# Redesigning a minibinder against the protease Prp

The starting design is a 68-residue minibinder that rests two helices against its target, the ribosomal processing cysteine protease Prp from Eubacteriales.

Target sequence: MIKAVIYHNKDGKIKGFKVKGHAGFGTAGNDIVCAAVSAVVYTALGGLDELAGFRNFVERDGYMECHVPDGLNETESYIADIILKTMVIGLRQIEADYSEYIQLRFKEV

Starting design: NSFTARELMRVVRDIFSSITEKARAAINIADYLVLREAGYSNEEILELFRRRDPRFAEVLEEAARRRQ

This is the structural model for those sequences.
């Protein structure tokens, strides 16, 4: 099971996320979900880099973590929030069809 | 015989440093898995990607080397 945690503040602005647990690979349905989640997440990270100007993430096998830096100007902060909300929309679509393979959670920070 | 998404993503992370290349590769991994489900062999898919996306063909070749 893939577990994605979205961190947001009390105003609903996304501050970061973690994606864990592409363990259980080797079944066709699980593998396709892993590829889909990876495509959505990497596209969002590319957007943050090219449009909001930061690359604050770490990755390793079975793990991805991204944090929105505190020093963004208003335009960059807005762009980052929109990109990350778009990422969440994509992840929720995957979860809706593949709830056995991905769980999306939200935590206030 | 099919490569897993995990195997292929590991190769992608090892070979590419660009975020957008990794995003493209993740899309190609999904395509690879669909083609395997449809009955295409690894060799048939590799030849397809040699024409469409030589960099992803490199990923498939490296995954094959790692299995040796």
């Amino acid at each position: 099971m893939i577990k994605a945690v979205i961190y947001h503040n009390k105003d609903g602005k996304i501050k970061g996320f973690k994606v864990k647990g592409h363990a259980g690979f080797g079944t066709a349905g699980n593998d396709i979900v892993c590829a889909a989640v990876s495509a959505v997440v990497y596209t969002a990270l590319g957007g943050l880099d090219e449009l909001a100007g930061f690359r604050n993430f770490v990755e390793r096998d079975g793990y991805m973590e991204c944090h929105v830096p505190d020093g963004l100007n208003e335009t960059e902060s807005y762009i980052a929030d929109i990109i990350l909300k778009t990422m969440v929309i994509g992840l929720r679509q995957i979860e809706a069809d593949y709830s056995e393979y991905i769980q999306l959670r939200f935590k206030e920070v | 015989n099919s490569f897993t998404a995990r195997e292929l993503m590991r190769v992608v992370r090892d070979i590419f440093s660009s975020i957008t290349e990794k995003a493209r590769a993740a899309i190609n991994i999904a395509d690879y898995l669909v083609l395997r489900e449809a009955g295409y062999s690894n060799e048939e898919i590799l030849e397809l990607f040699r024409r469409r996306d030589p960099r992803f063909a490199e990923v498939l070749e490296e995954a094959a080397r790692r299995r040796q």

The binder's first helix lays Met9 against target Tyr42, while its Arg10 and Arg13 form salt bridges with target Asp61. The second helix presents a mostly nonpolar face, from Ile19 to Leu33, to a largely helical surface of Prp.

All structures here are models, and the effects on binding are estimates that no experiment has tested. Each round swaps one or more binder residues in the working design, the best version so far, and is judged against it.

## 1. A30R

Binder Ala30, in the second helix, only grazes target Ala35. True or false: A30R changes predicted binding very little.

True. The arginine reaches target Ile32, while binder Ala5 loses contact with target Cys34, so gain and loss may cancel. The swap is not kept.

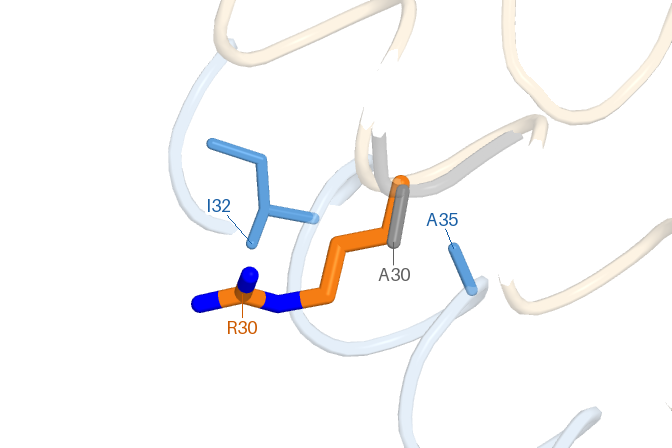
A30R, with the old side chain in gray, the new one in orange, and target Ile32 and Ala35 in blue. These views use one predicted model apiece and draw its polar contacts as dashes; a bond that most other predictions lack is treated as absent in the text.

## 2. I29L

Binder Ile29, in the second helix, rests on target Ala35. What does I29L do to predicted binding?

Nothing notable. Leucine, similar in size and equally nonpolar, makes the same contact. A hydrogen bond appears between binder Thr20 and target Glu50 without evident benefit, and Ile29 stays.

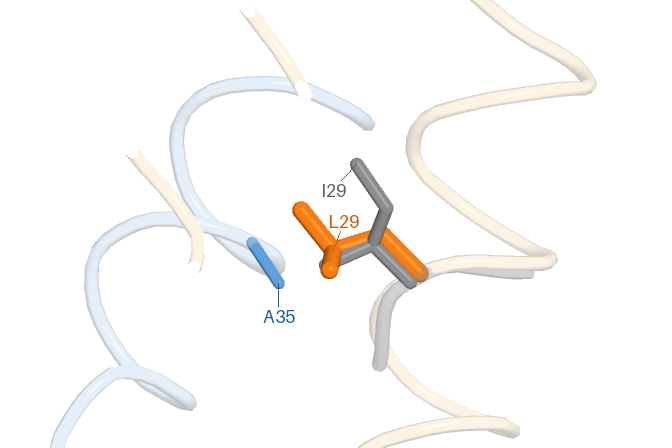
I29L beside target Ala35.

## 3. R13Q

Binder Arg13 lies against target Glu59 and pairs with Asp61. Is the R13Q variant's predicted binding stronger or weaker?

Neither; it is about equal. Glutamine gives up both contacts but hydrogen-bonds to target Tyr42, which may compensate for the salt bridge. The working design keeps Arg13.

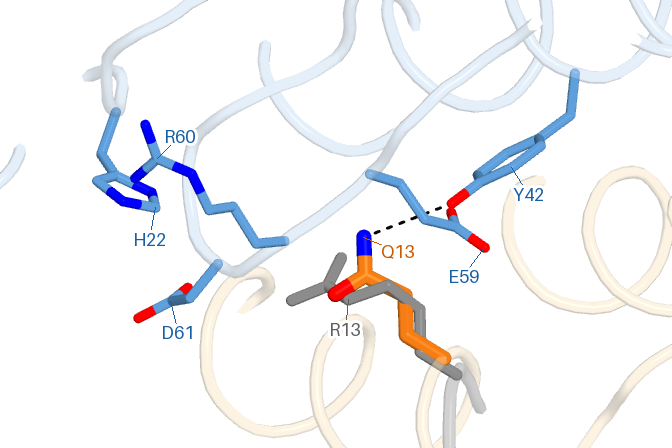
R13Q with target Tyr42, Glu59 and Asp61.

## 4. I19P

At the start of the second helix, binder Ile19 touches target Tyr42, Leu45, Gly46, Asp49, Arg55 and Phe57. What does I19P do to the modelled strength of the complex?

It strengthens it. Proline keeps those contacts except Tyr42 and Asp49, and binder Thr20 gains a hydrogen bond to target Glu50. That bond also appeared in round 2 without helping, so the likelier cause is proline's ring, which restrains the backbone and suits a helix's first turn. I19P is carried forward.

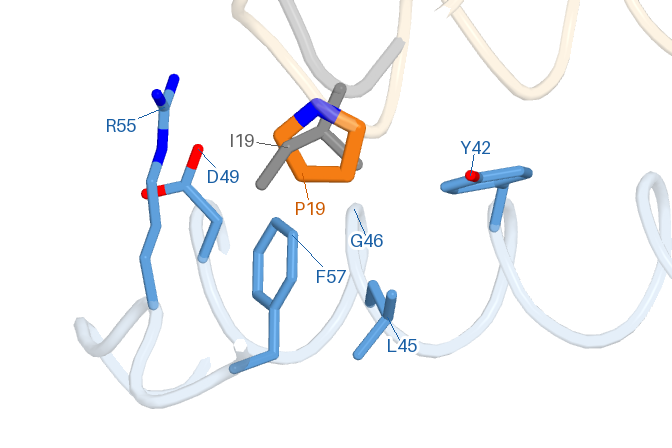
I19P among target Tyr42, Leu45, Gly46, Asp49, Arg55 and Phe57.

## 5. L33I

Further along that helix, binder Leu33 covers target Asp31 and Ile32. Is L33I expected to harm binding?

No, it is neutral. Isoleucine meets the same residues, suggesting that either branching pattern fits. Leu33 remains.

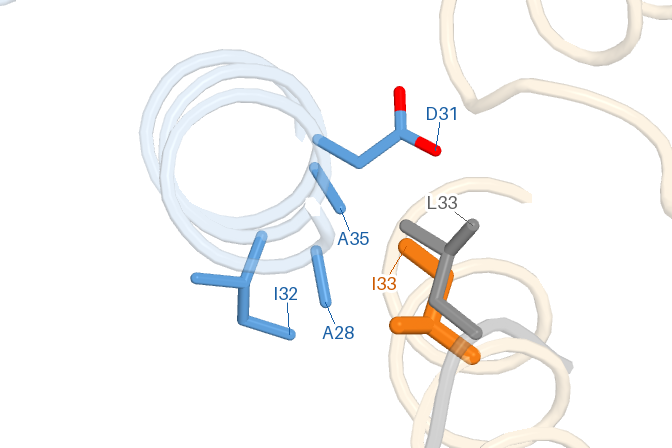
L33I near target Asp31 and Ile32.

## 6. M9L, S18Y, I29V and E37L

Binder Met9 lies against target Ser38 and Tyr42, and binder Ile29 against target Ala35. The binder's loop residue Ser18 and second-helix Glu37 just brush target Arg55 and Ala28, respectively. In which direction, if any, do M9L, S18Y, I29V and E37L move predicted binding?

Downward, and the set is dropped. Leu9 keeps only target Ser38, Tyr18 leans on target Arg55, Val29 holds target Ala35, and Leu37 skims target Ile32. Other contacts shift too, with the loss of binder Arg13's salt bridge and binder Thr20's hydrogen bond. Those losses may contribute, but no single swap can be blamed.

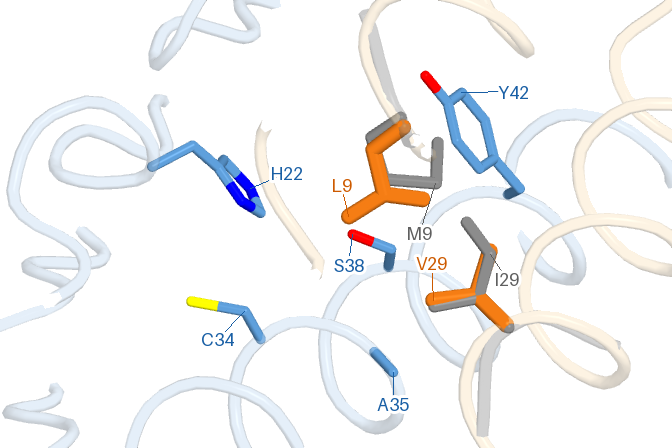
M9L and I29V with target Ala35, Ser38 and Tyr42.

## 7. F3S, M9L, L33W and E37D

Binder Phe3, in a loop, grazes target Asp31, as binder Glu37 does target Ala28. Binder Met9 meets target Ser38 and Tyr42, and binder Leu33 meets target Asp31 and Ile32. True or false: F3S, M9L, L33W and E37D together change predicted binding very little.

False; it deteriorates. Ser3 and Asp37 make no lasting contact, Leu9 touches target Cys34 and Ser38, and Trp33 retains only target Asp31. The bulky tryptophan may fit poorly, though its effect is not isolated. The working design is unchanged.

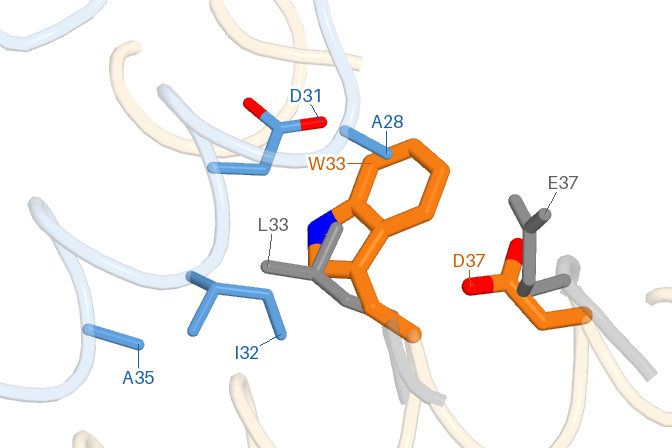
L33W and E37D near target Ala28, Asp31 and Ile32.

## 8. E37Q

Binder Glu37 sits at the edge of the interface, scarcely reaching target Ala28. What does E37Q do to binding in the model?

Binding holds steady. The uncharged glutamine settles against Ala28, but this peripheral contact seems to add little. Glu37 stays.

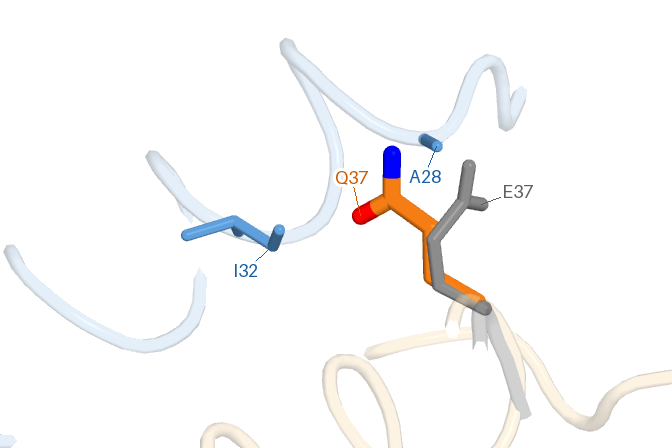
E37Q beside target Ala28 and Ile32.

## 9. K22R

Binder Lys22, in the second helix, lies along target Tyr42 and forms a salt bridge with Glu59. Which word fits the K22R variant's predicted binding: stronger or weaker?

Weaker. Arginine keeps both interactions, so the contacts do not explain the decline. Its broad, flat tip may fit less comfortably than lysine's compact amine. Lys22 is retained.

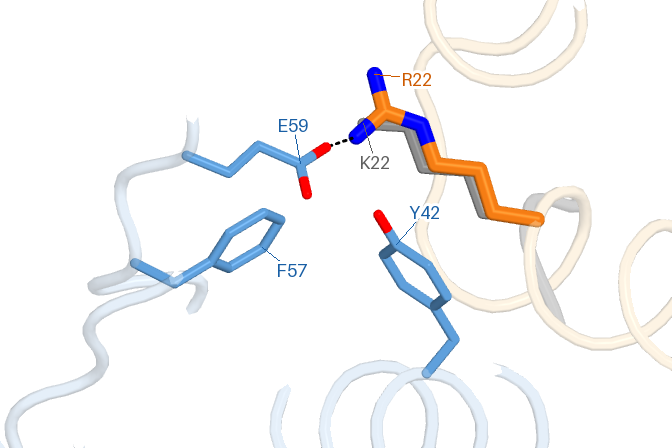
K22R with target Tyr42, Phe57 and Glu59.

## 10. A23L

Next along the helix, binder Ala23 nestles against target Tyr42 and Thr43. What does A23L do to the computed strength of the complex?

It weakens it greatly. The variant has no reliable modelled placement on Prp, so there are no new contacts to read. Probably a methyl group fills the available space and leucine forces the helices apart. Ala23 stays.

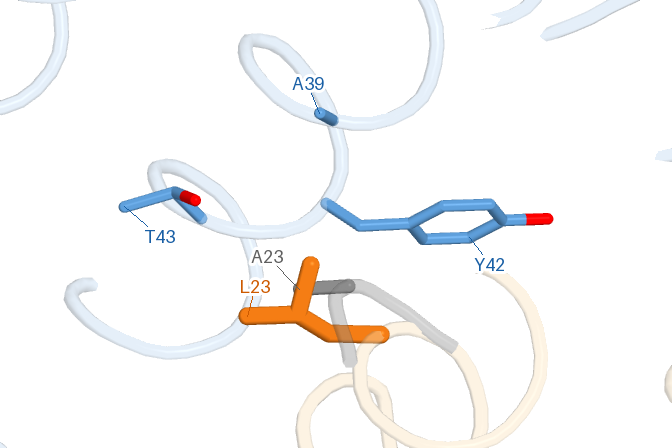
A23L with target Ala39, Tyr42 and Thr43.

## 11. M9L

Binder Met9, so far changed only alongside other residues, spans target Ser38 and Tyr42. Is M9L alone predicted to harm binding?

No; it is advantageous, and joins the working design. Leucine touches only Ser38, so extra contact is not the explanation. Being less flexible than methionine, it may cost less to hold in place. The setbacks in rounds 6 and 7 therefore probably arose from the accompanying swaps or their combination.

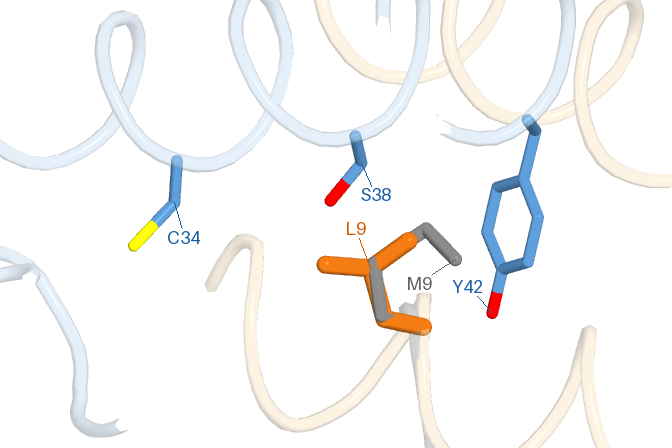
M9L near target Cys34, Ser38 and Tyr42.

## 12. R24S

Binder Arg24, in the second helix, has no persistent contact with Prp. Which way, if any, does R24S shift predicted binding?

Neither way. Serine also stays clear of the target, which probably explains why losing size and charge matters so little. The swap is left out.

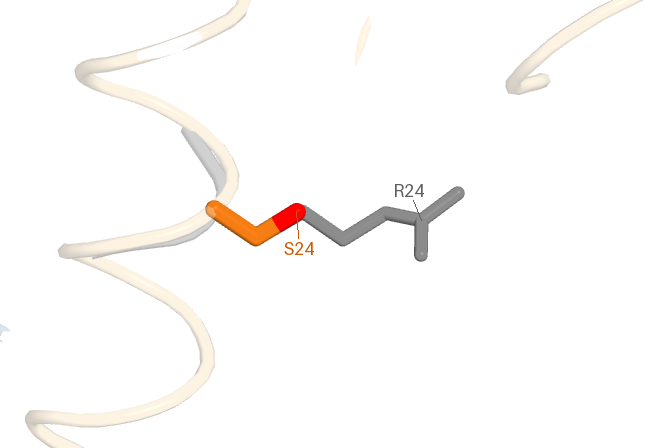
R24S, with no target residue close enough to be drawn.

## 13. I29V

Binder Ile29 still rests on target Ala35. True or false: I29V alone makes little difference to predicted binding.

True. The smaller valine still reaches Ala35, apparently all this position needs. Elsewhere, binder Leu9 gains target Cys34, and binder Arg13 trades its salt bridge for simple contact with target Arg60 and Asp61. The working design does not change.

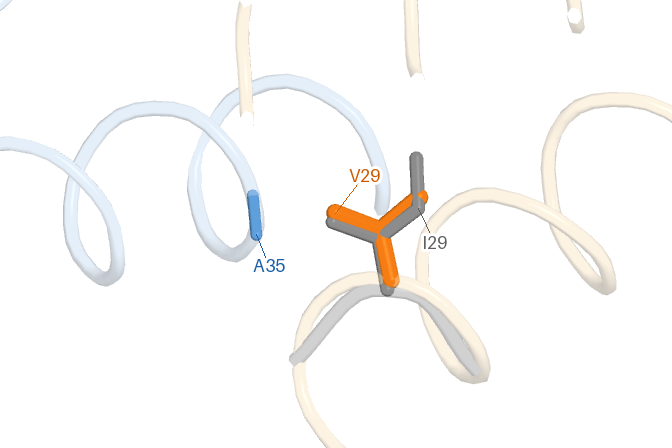
I29V beside target Ala35.

## 14. I27S, I29V, A30R and D31E

In the binder's second helix, Ile27 brushes target Ala39, Ile29 rests on target Ala35, and Ala30 skims target Ile32 and Ala35. The binder's own Asp31 has no regular partner on Prp. What do I27S, I29V, A30R and D31E do to predicted binding?

They strengthen it, and all four are kept. Arg30 stretches across target Ile32, Ala35 and Ala36, and binder Ala5 gains contact with target Cys34. Contacts at the other three positions are unchanged. Arginine's long hydrocarbon stem plausibly covers this nonpolar patch, but A30R and I29V were each neutral alone in earlier designs, so the credit belongs to the set.

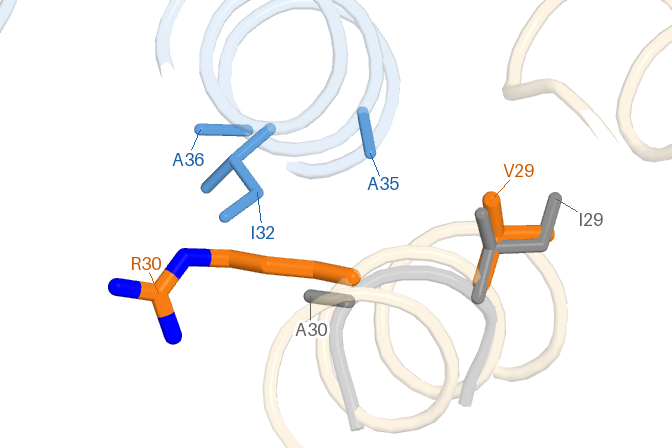
A30R and I29V with target Ile32, Ala35 and Ala36.

## 15. R13K

Binder Arg13 now lies against target Glu59 and Arg60. Is the R13K variant expected to bind more strongly or more weakly?

More weakly. Lysine keeps the positive charge and the Glu59 contact but loses Arg60. Since uncharged glutamine was tolerated earlier, shape and hydrogen bonding may matter more here than charge. Arg13 stays.

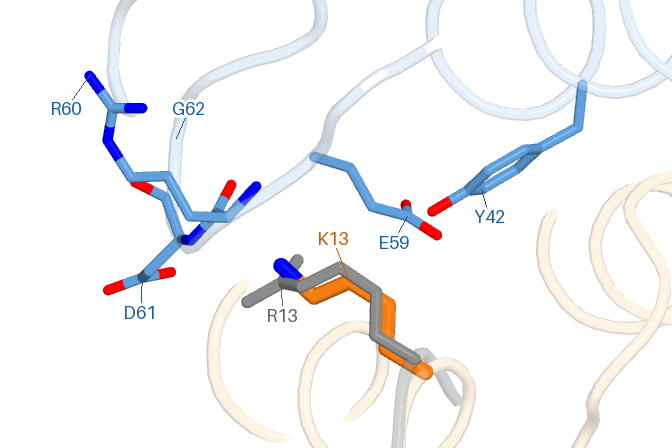
R13K near target Glu59, Arg60 and Asp61.

## 16. T4D, R6K, L9K and R13K

Binder Thr4, in a loop, grazes target Asp31. In the first helix, Arg6 touches target His22 and pairs with Asp61, Leu9 meets target Ser38, and Arg13 meets target Glu59 and Arg60. What do T4D, R6K, L9K and R13K do to the complex's predicted strength?

They weaken it sharply, and none is kept. Asp4 still grazes target Asp31, bringing like charges together, and Lys6 loses its hold on Prp. Lys9 hydrogen-bonds to target Ser38, Lys13 keeps only target Glu59, and binder Ala5 leaves target Cys34. R13K was unfavorable alone; the lost salt bridge and the new charge at position 9 may deepen the damage.

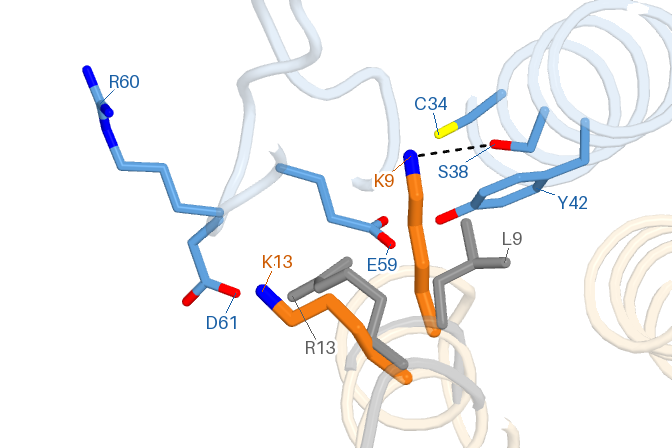
R13K and L9K with target Ser38, Tyr42, Glu59 and Arg60.

## 17. F3D, L9F, R10Y and R30E

Binder Phe3 brushes target Asp31, and binder Leu9 touches target Ser38. Binder Arg10 pairs with target Asp61, while binder Arg30 covers target Ile32, Ala35 and Ala36. Is the combination of F3D, L9F, R10Y and R30E deleterious to predicted binding?

Yes, and it is set aside. Asp3 makes no lasting contact, while Phe9 spreads over target Ala35, Ser38 and Tyr42. Tyr10 touches target Asp61 with a hydrogen bond in place of the salt bridge. Glu30 loses target Ile32, and binder Arg6 loses target His22. A more negative binder may suit this acidic site poorly, though the swaps' effects cannot be separated.

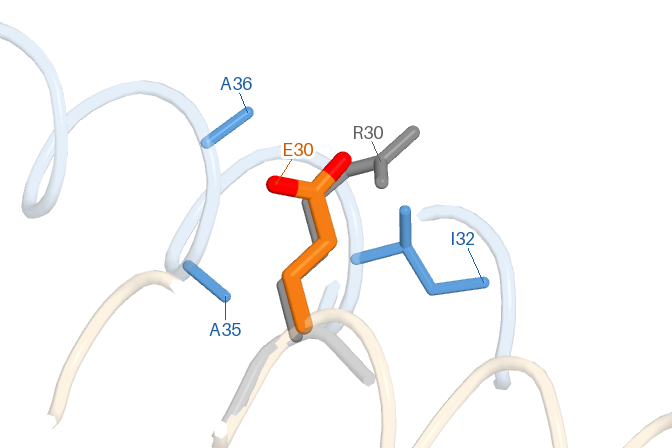
R30E beside target Ile32, Ala35 and Ala36.

## The resulting design

The best design overall comes from round 14 and carries M9L, I19P, I27S, I29V, A30R and D31E. Its predicted binding is far better than the starting design's, and its interface is modelled with confidence.

Final sequence: NSFTARELLRVVRDIFSSPTEKARAASNVREYLVLREAGYSNEEILELFRRRDPRFAEVLEEAARRRQ

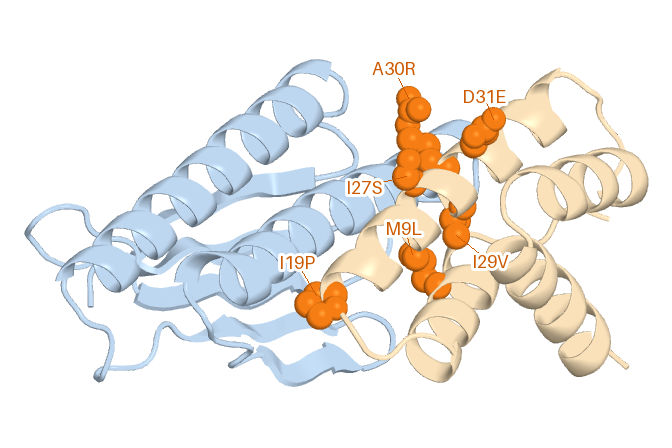
The whole final complex, with the target pale blue, the binder pale orange and side chains that differ from the start as orange spheres.

## What Prp wants from a binder

The predictions favor a close-fitting second helix. It begins with Pro19 against target Leu45 and Phe57, and Thr20 hydrogen-bonded to target Glu50. Lysine is preferred to arginine at binder position 22, beside target Tyr42 and Glu59. Binder Ala23 should stay small; Ala26 also lies against the target but was never varied. Binder positions 29 and 33 accept the medium-sized aliphatic side chains tried, and Arg30, as part of a favorable set, covers the patch around target Ile32.

On the first helix, the models favor leucine at position 9 and arginines at 6, 10 and 13, facing target Glu59, Arg60 and Asp61. They argue against added bulk at binder position 23, lysine at 13 and, less certainly, tryptophan at 33 or loss of the salt bridges from Arg6 and Arg10. Preserving charge is not enough: exchanging lysine and arginine at this interface lowers predicted binding in both directions.